# Substitutions in a minibinder against a bacterial carbonic anhydrase

The target is a bacterial carbonic anhydrase, an enzyme that interconverts carbon dioxide and bicarbonate. The site spans several β-strands and their neighbouring loops and helices, which a 90-residue minibinder meets with a strand, loops and helices of its own.

Target sequence: MITGSEPGELFVIRTAGNLVPAYRRGGDGIAASIEYAVSALGVTRIVVCGHSACGAMTALAENHDLNAMPTTAEWLRQAGVSGSNTAELVHLNVRAQLENLSSHPSVARALAAHAVTLHGWVFDIGTGAISAVDDA

Starting binder: GPSDETDAEYLSRLNFELPTVPYRGGEEAEKRAMVAFVLSVLEDIRDRNVRLSDRQRRVFDRLYSDIMRVRRDGSEERLDRLIDYLRGRN

Predicted structure:
């Protein structure tokens, strides 16, 4: 049963387009979830994940009109990436979100204390493989 | 046609919820994170009716079946083979 997950199941944060915004004064729900994972659960690794069938990155790459979804459009704008190739955008987005993640005070403190490491993964549904996102 | 889709149809299939996976531990926790990540993607693809090519559908079906077997049986050997596949090691 999917809902009957094994003990020690991973804490998963889900966001549109795999977006982790840069930290804003006062925080938000995403910032609170990240803080909880680092400070309360004591996670030692955080992986930002993207995938090749990502509709959010496809919408950005194809410049689709999202006027009917203005909150979603603003959320995607916060990703801070642009381009016309979905595969490239997926990788760029993961890198951008890793940078944003490091701006969160809980993460910055944990990085300075060598208590956590950050990683990026991209899953390709065409091959079935995960690849690591390297720094530039 | 590949671009005949209306804006409404396009928007209805956008998959916006993707995982960020914080975890604690080493190699075994990483394996579980990889499986959890992939399963999350497959479930989102299914739940939002994301269009897949025939090749992508075959990968979807294989991975979903393999993940369910690993979760049901708890087999370390099945998990290791699945992880090898996910890491691009046939």
């Amino acid at each position: 049963m999917i809902t009957g997950s094994e003990p020690g199941e991973l804490f998963v944060i889900r966001t549109a387009g795999n977006l982790v915004p840069a930290y804003r004064r006062g925080g938000d729900g995403i910032a609170a979830s990240i803080e909880y994972a680092v400070s309360a659960l004591g996670v030692t690794r955080i992986v930002v994940c993207g995938h090749s069938a990502c509709g959010a990155m496809t919408a950005l790459a194809e410049n689709h009109d999202l006027n009917a979804m203005p909150t979603t459009a603003e959320w995607l704008r916060q990703a801070g990436v642009s381009g016309s190739n979905t595969a490239e955008l997926v990788h760029l987005n993961v890198r951008a979100q890793l940078e944003n993640l490091s701006s969160h005070p809980s993460v910055a403190r944990a990085l300075a204390a060598h208590a956590v490491t950050l990683h990026g993964w991209v899953f390709d549904i065409g091959t079935g493989a995960i690849s690591a996102v390297d720094d530039a | 046609g590949p671009s005949d889709e209306t804006d409404a149809e396009y928007l209805s299939r956008l998959n916006f919820e993707l995982p960020t996976v914080p975890y604690r531990g080493g190699e075994e926790a990483e394996k579980r994170a990889m499986v959890a990540f992939v399963l999350s993607v497959l479930e989102d693809i299914r739940d939002r009716n994301v269009r897949l090519s025939d090749r992508q559908r075959r990968v979807f079906d294989r991975l979903y079946s393999d993940i369910m077997r690993v979760r049901r049986d708890g087999s370390e050997e099945r998990l290791d083979r699945l992880i090898d596949y996910l890491r691009g090691r046939n």

The binder's strand, residues 18 to 23, makes backbone hydrogen bonds with the target around I13 and V47, while its second and third helices cover target W121 through I130. Every structure and binding outcome here comes from computation, not measurement. Each variant is built on the incumbent, the best design so far, and compared with it.

## Y to K at position 85

Y to K at position 85 leaves predicted binding about the same. This fourth-helix tyrosine hydrogen-bonds to the backbone of target T127 and rests on G128, whereas lysine only grazes G128 and A129. The tyrosine's contacts appear dispensable.

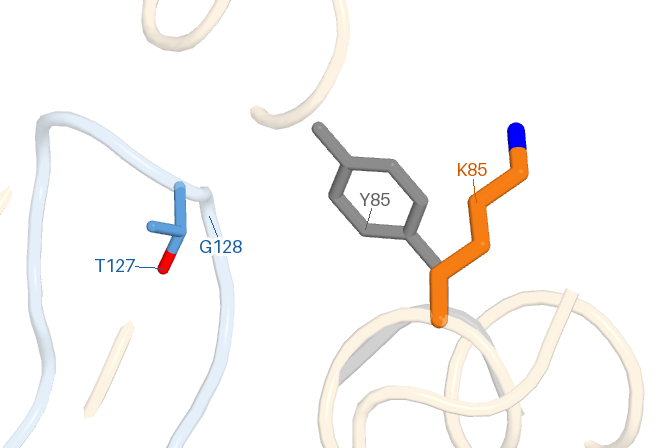
Y (gray) to K (orange) at position 85, with target T127 and G128 (blue). Here and below, any dashes link polar atoms that lie close in one sampled model; the text goes by what most predictions agree on, which may be fewer bonds.

## Q to E at position 56

Expected affinity holds steady with Q to E at position 56, in the third helix. Both side chains lie against target I125, so their shared shape may matter more than charge.

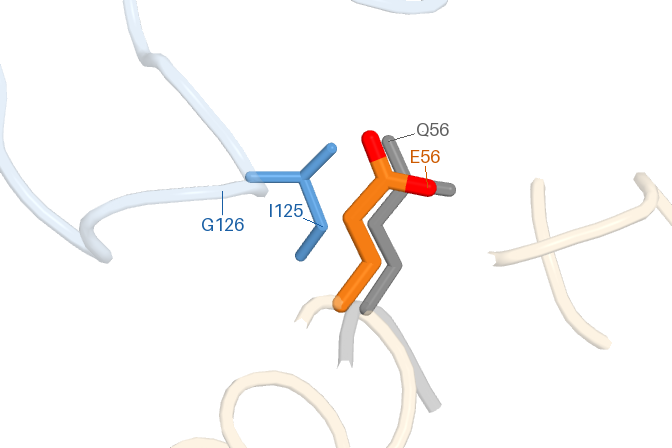
Q to E at position 56, with target I125 and G126.

## P to F at position 22

P to F at position 22 is predicted to strengthen binding, and this variant becomes the incumbent. Proline, in the binder's strand, contacts target F11, A37, V43 and I46. Phenylalanine keeps these, reaches I13 and I34, and adds a backbone hydrogen bond with F11. Either the larger side chain or the backbone NH, which proline lacks, could be responsible.

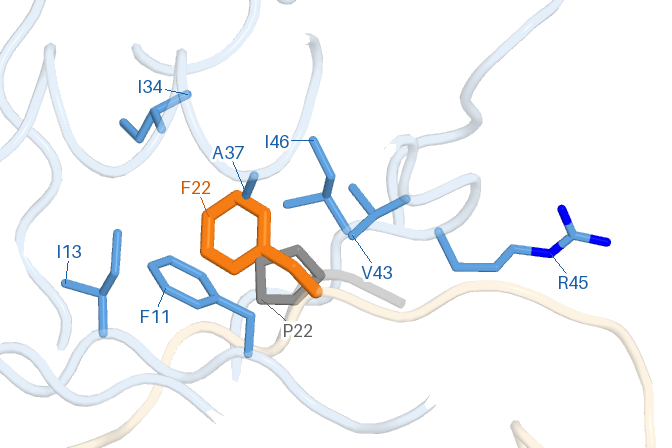
P to F at position 22, with target F11, I13, I34 and A37.

## Y to N at position 85

Y to N at position 85 makes no appreciable difference to predicted binding. Like lysine, asparagine gives up the hydrogen bond to target T127 and merely brushes G128 and A129.

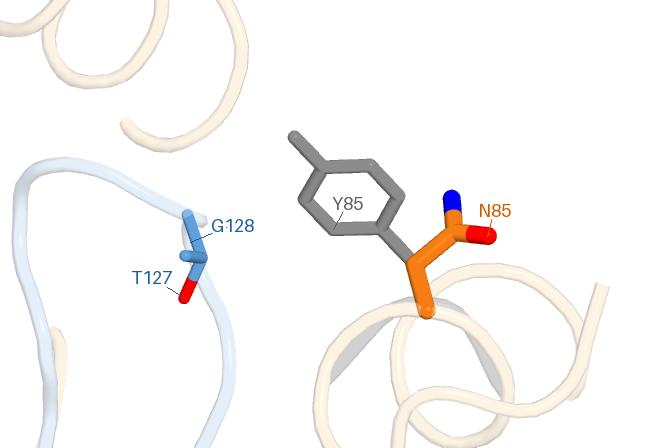
Y to N at position 85, beside target T127 and G128.

## I to V at position 45 and L to V at position 63

Together, I to V at position 45 and L to V at position 63 leave expected affinity level. Binder V45 still reaches target I125, but V63 falls short of F123 and G128. Binder L42 now meets target F123, perhaps compensating.

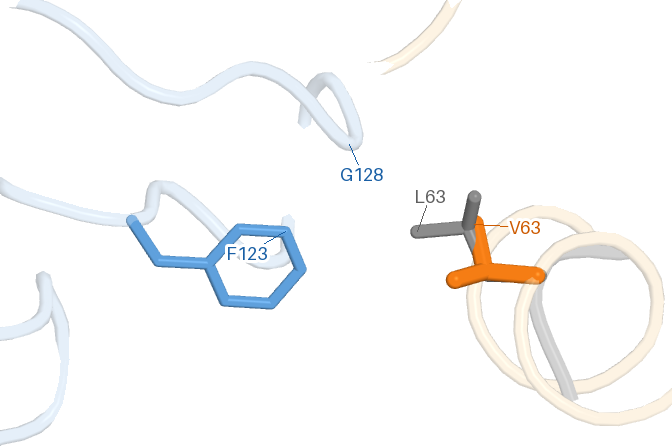
L to V at position 63, with target F123 and G128.

## L to Q at position 86

L to Q at position 86 is expected to reduce affinity. This fourth-helix position keeps its backbone hydrogen bond with target I130 and gains one with A132, while binder I83 and D84 make new contacts and Y85 loses its bond to target T127. The polar residue may reseat this end of the binder less favorably.

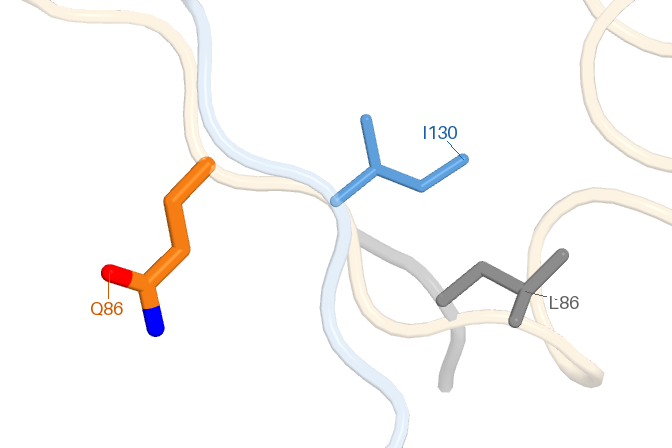
L to Q at position 86, near target I130, with the old binder laid onto the new pose.

## T to L at position 20 and R to W at position 24

Predicted binding hardly moves with T to L at position 20 and R to W at position 24. Leucine keeps the strand's backbone bond with target I13 and adds hydrophobic contact with I13, V20 and I34. Tryptophan, in the following loop, spreads over target residues including P7, L41 and V43. Binder N15 loses its bonds to target H51 and G55, possibly offsetting these additions.

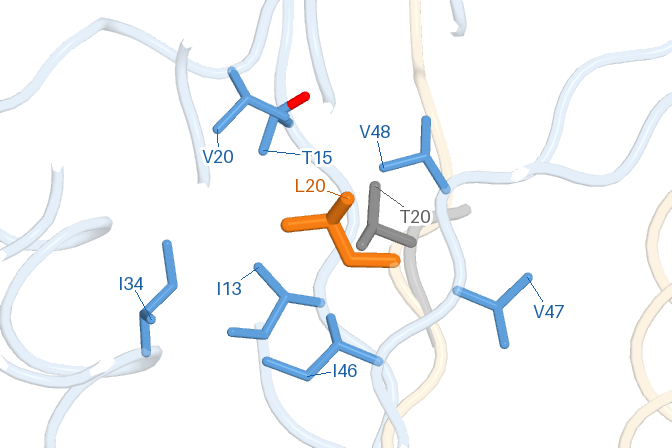
T to L at position 20, among target I13, V20, I34 and V48.

## V to I at position 21 and V to Y at position 59

Combining V to I at position 21 with V to Y at position 59 is predicted to weaken binding. Isoleucine preserves the strand's contacts and adds target C49. Tyrosine, in the third helix, trades target I125 and T127 for G128, and binder I45 also leaves target I125. The ring may be too bulky for this loop, but neither substitution is tested alone.

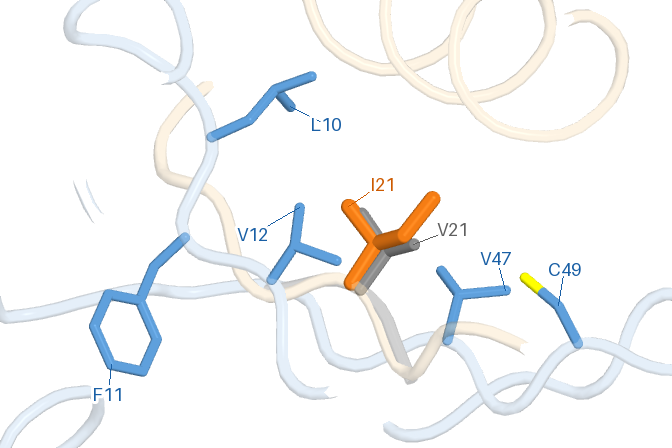
V to I at position 21, with target L10, V47 and C49.

## R to N at position 24

R to N at position 24 is neutral for expected affinity. Arginine only skims target E9 and L41 through T44. Asparagine forms a hydrogen bond to T44, which may do little more than replace one with water.

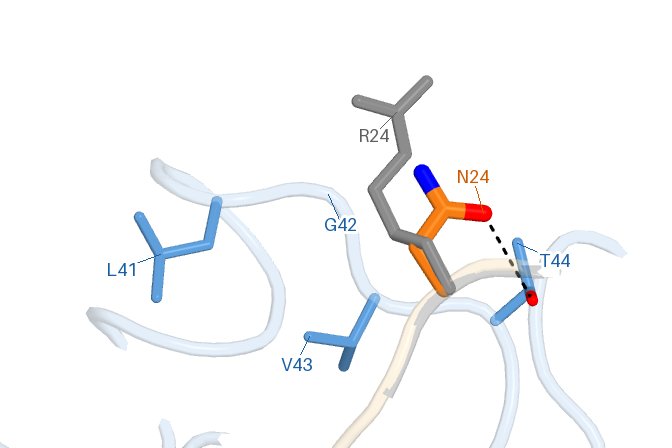
R to N at position 24, beside target L41 through T44.

## F to Y at position 22

With F to Y at position 22, predicted binding is essentially unchanged. Tyrosine keeps the backbone bond with target F11 and the same hydrophobic neighbours, so the hydroxyl seems simply to be tolerated.

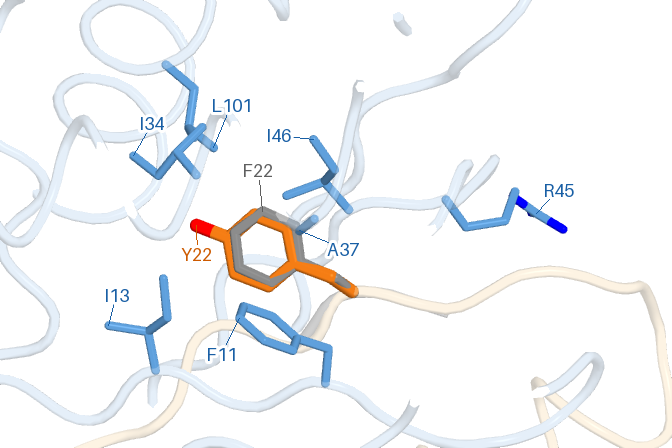
F to Y at position 22, with target F11, I13, I34 and I46.

## M to H at position 34

M to H at position 34 is predicted to weaken binding severely. Methionine, in the second helix, lies against target W121 and I130. The variant cannot be placed reliably on the target, so its contacts are unknown. A rigid, polar ring plausibly suits this hydrophobic patch much less than a flexible, nonpolar chain.

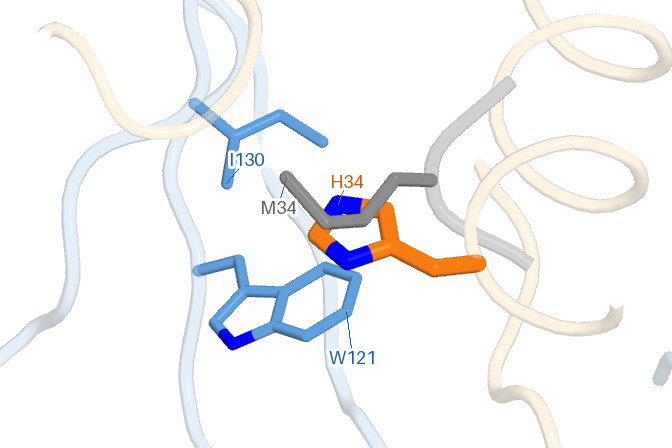
M to H at position 34, with target W121 and I130.

## L to P at position 18

L to P at position 18 has little effect on expected affinity. At the start of the binder's strand, proline stays against target N18 and H51 but loses C54 and the backbone bond with T15. The contacts do not explain why this costs so little.

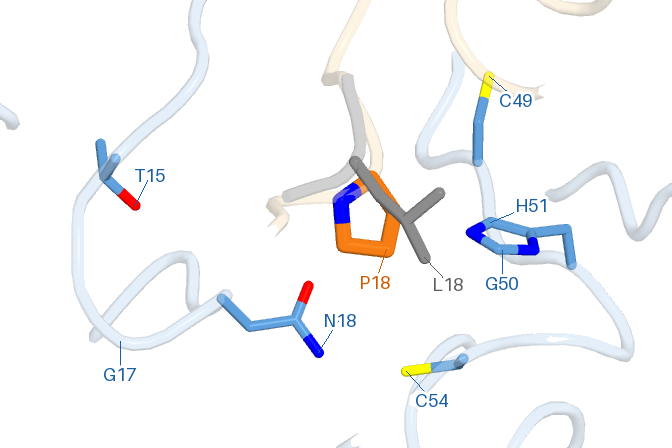
L to P at position 18, with target T15, N18, H51 and C54.

## R to E at position 24 and D to N at position 44

R to E at position 24 and D to N at position 44 leave predicted binding about where it is. Glutamate, like arginine, only grazes the target, and neither residue at binder position 44 makes a lasting contact. Charge seems to count for little at these peripheral positions.

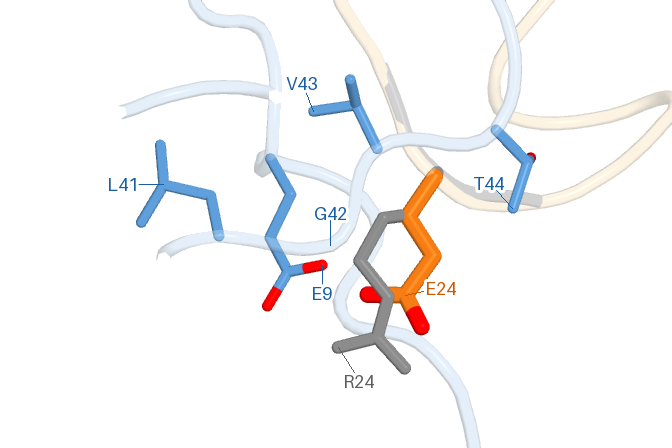
R to E at position 24, near target E9 and L41 through T44.

## N to P at position 15

N to P at position 15 is expected to enhance affinity and is carried forward. This loop residue gives up its hydrogen bond to target H51 but stays against that side chain, keeps its backbone bond with G55 and gains contact with A53. Proline may help by stiffening the loop in its bound shape.

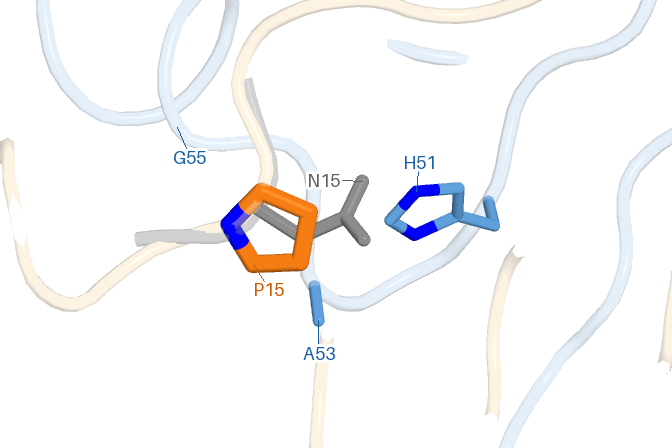
N to P at position 15, with target H51, A53 and G55.

## F to A at position 37

F to A at position 37 is predicted to weaken binding. From the second helix, phenylalanine touches target C49 and F123, whereas alanine touches C49 and W121. Losing the aromatic contact with F123 may be the cost in this incumbent.

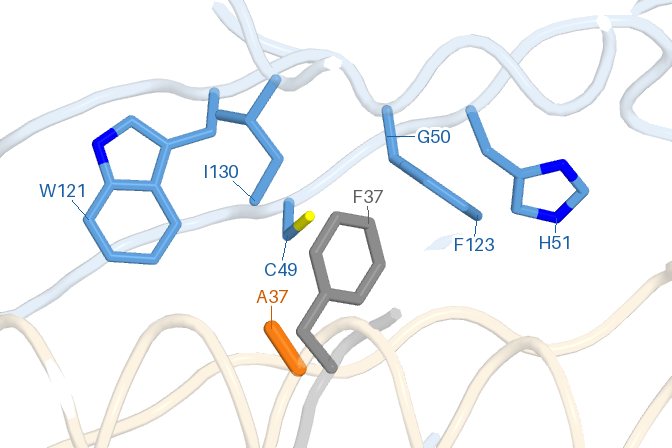
F to A at position 37, with target C49, W121 and F123.

## L to S at position 86

Reduced affinity is expected from L to S at position 86. Like glutamine, serine makes backbone bonds with target I130 and A132 as binder residues 83 to 85 rearrange their contacts. Y85 again loses its bond to target T127, but that bond appears dispensable, so leucine more likely matters by seating the fourth helix.

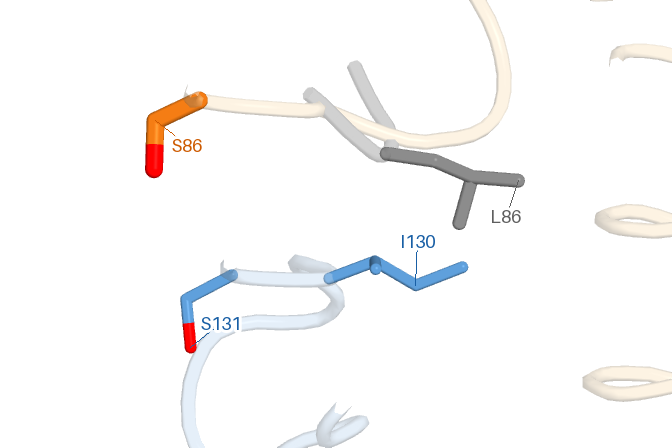
L to S at position 86, near target I130 and S131, with the old binder laid onto the new pose.

## V to F at position 38

V to F at position 38 is expected to reduce affinity sharply. Valine fits against target F123 and I130, while phenylalanine keeps only F123. Binder V59 and L63 also lose contacts with target F123, I125 and T127, suggesting that the ring pushes the third helix away.

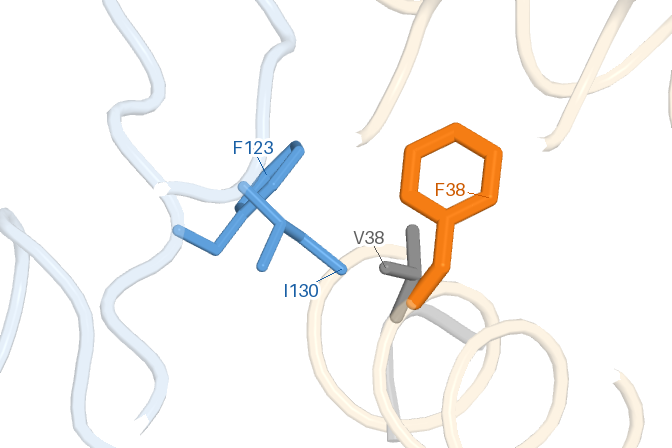
V to F at position 38, with target F123 and I130.

## F to Q at position 22

Predicted binding stays much the same after F to Q at position 22. Glutamine loses target I13 and I34 but retains the backbone bond with F11. Since phenylalanine, tyrosine and glutamine all serve, their advantage over proline probably lies in strand pairing rather than aromatic bulk.

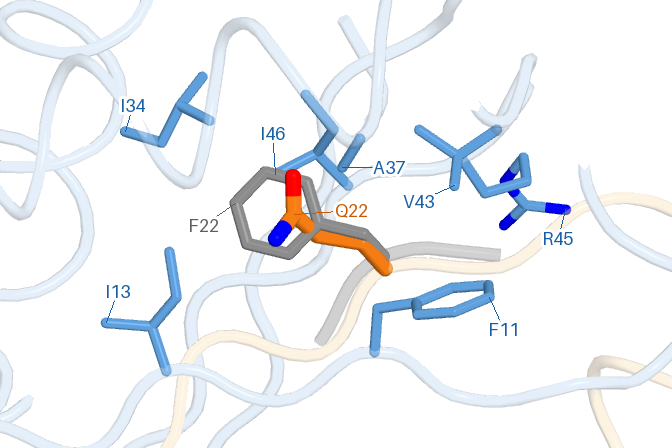
F to Q at position 22, with target F11, I13, I34 and V43.

## L to G at position 18 and F to A at position 37

L to G at position 18 with F to A at position 37 is predicted to strengthen binding, and both are kept. Glycine retains the backbone bond with target T15 but sheds leucine's contacts with N18, G50, H51 and C54. Alanine again exchanges target F123 for W121. Nearby, binder E17 gains a salt bridge with target R14, and binder P15 reaches target I125.

Alanine alone is unfavorable in the same incumbent, so glycine reverses its effect, perhaps by letting the strand and loop settle differently. Glycine is not tested alone, and its benefit may depend on the alanine.

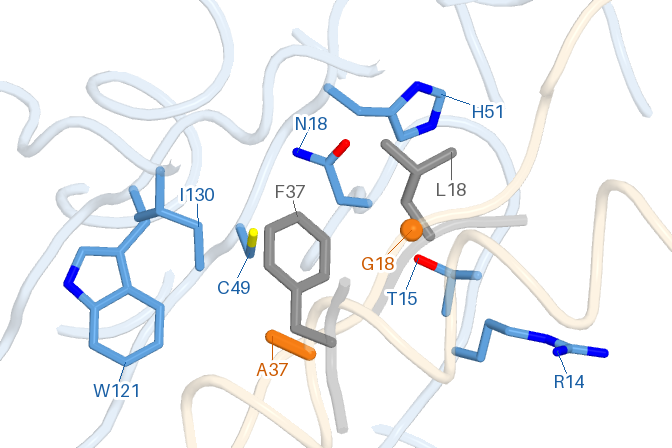
L to G at position 18 and F to A at position 37, with target R14, T15, C49 and W121.

## The final design

This last variant is the best overall and is predicted to bind far more strongly than the start. It carries N to P at position 15, L to G at position 18, P to F at position 22 and F to A at position 37.

Final binder: GPSDETDAEYLSRLPFEGPTVFYRGGEEAEKRAMVAAVLSVLEDIRDRNVRLSDRQRRVFDRLYSDIMRVRRDGSEERLDRLIDYLRGRN

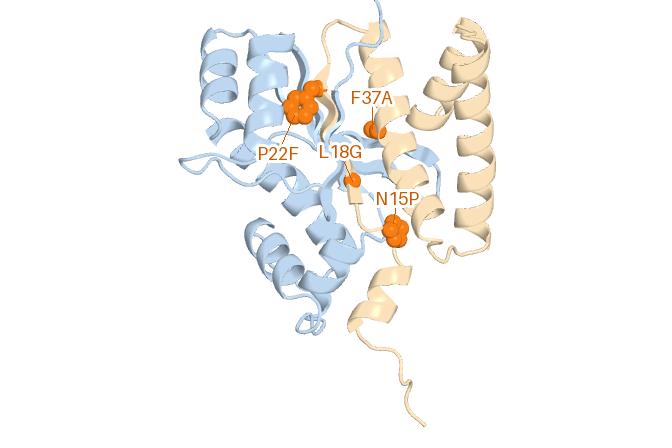
The final complex, with the target pale blue, the binder pale orange and side chains that differ from the start as orange spheres.

## What this target wants from a binder

The predictions favor a binder strand whose backbone pairs with target F11 to T15 and T44 to C49. Binder position 22 appears to need a backbone NH more than a particular side chain, so proline is best avoided there, although it is favored in the loop at 15. Glycine at 18 and alanine at 37 are favored together, but that alanine alone is not.

Against target W121, F123 and I130, the predictions favor hydrophobic side chains of fitting size: methionine over histidine at binder position 34, and valine over phenylalanine at 38. They also prefer leucine to polar residues at 86, and disfavor pairing isoleucine at 21 with tyrosine at 59. Binder positions 24, 44, 56 and 85 tolerate the substitutions tried, and extra contacts alone do not ensure higher predicted affinity.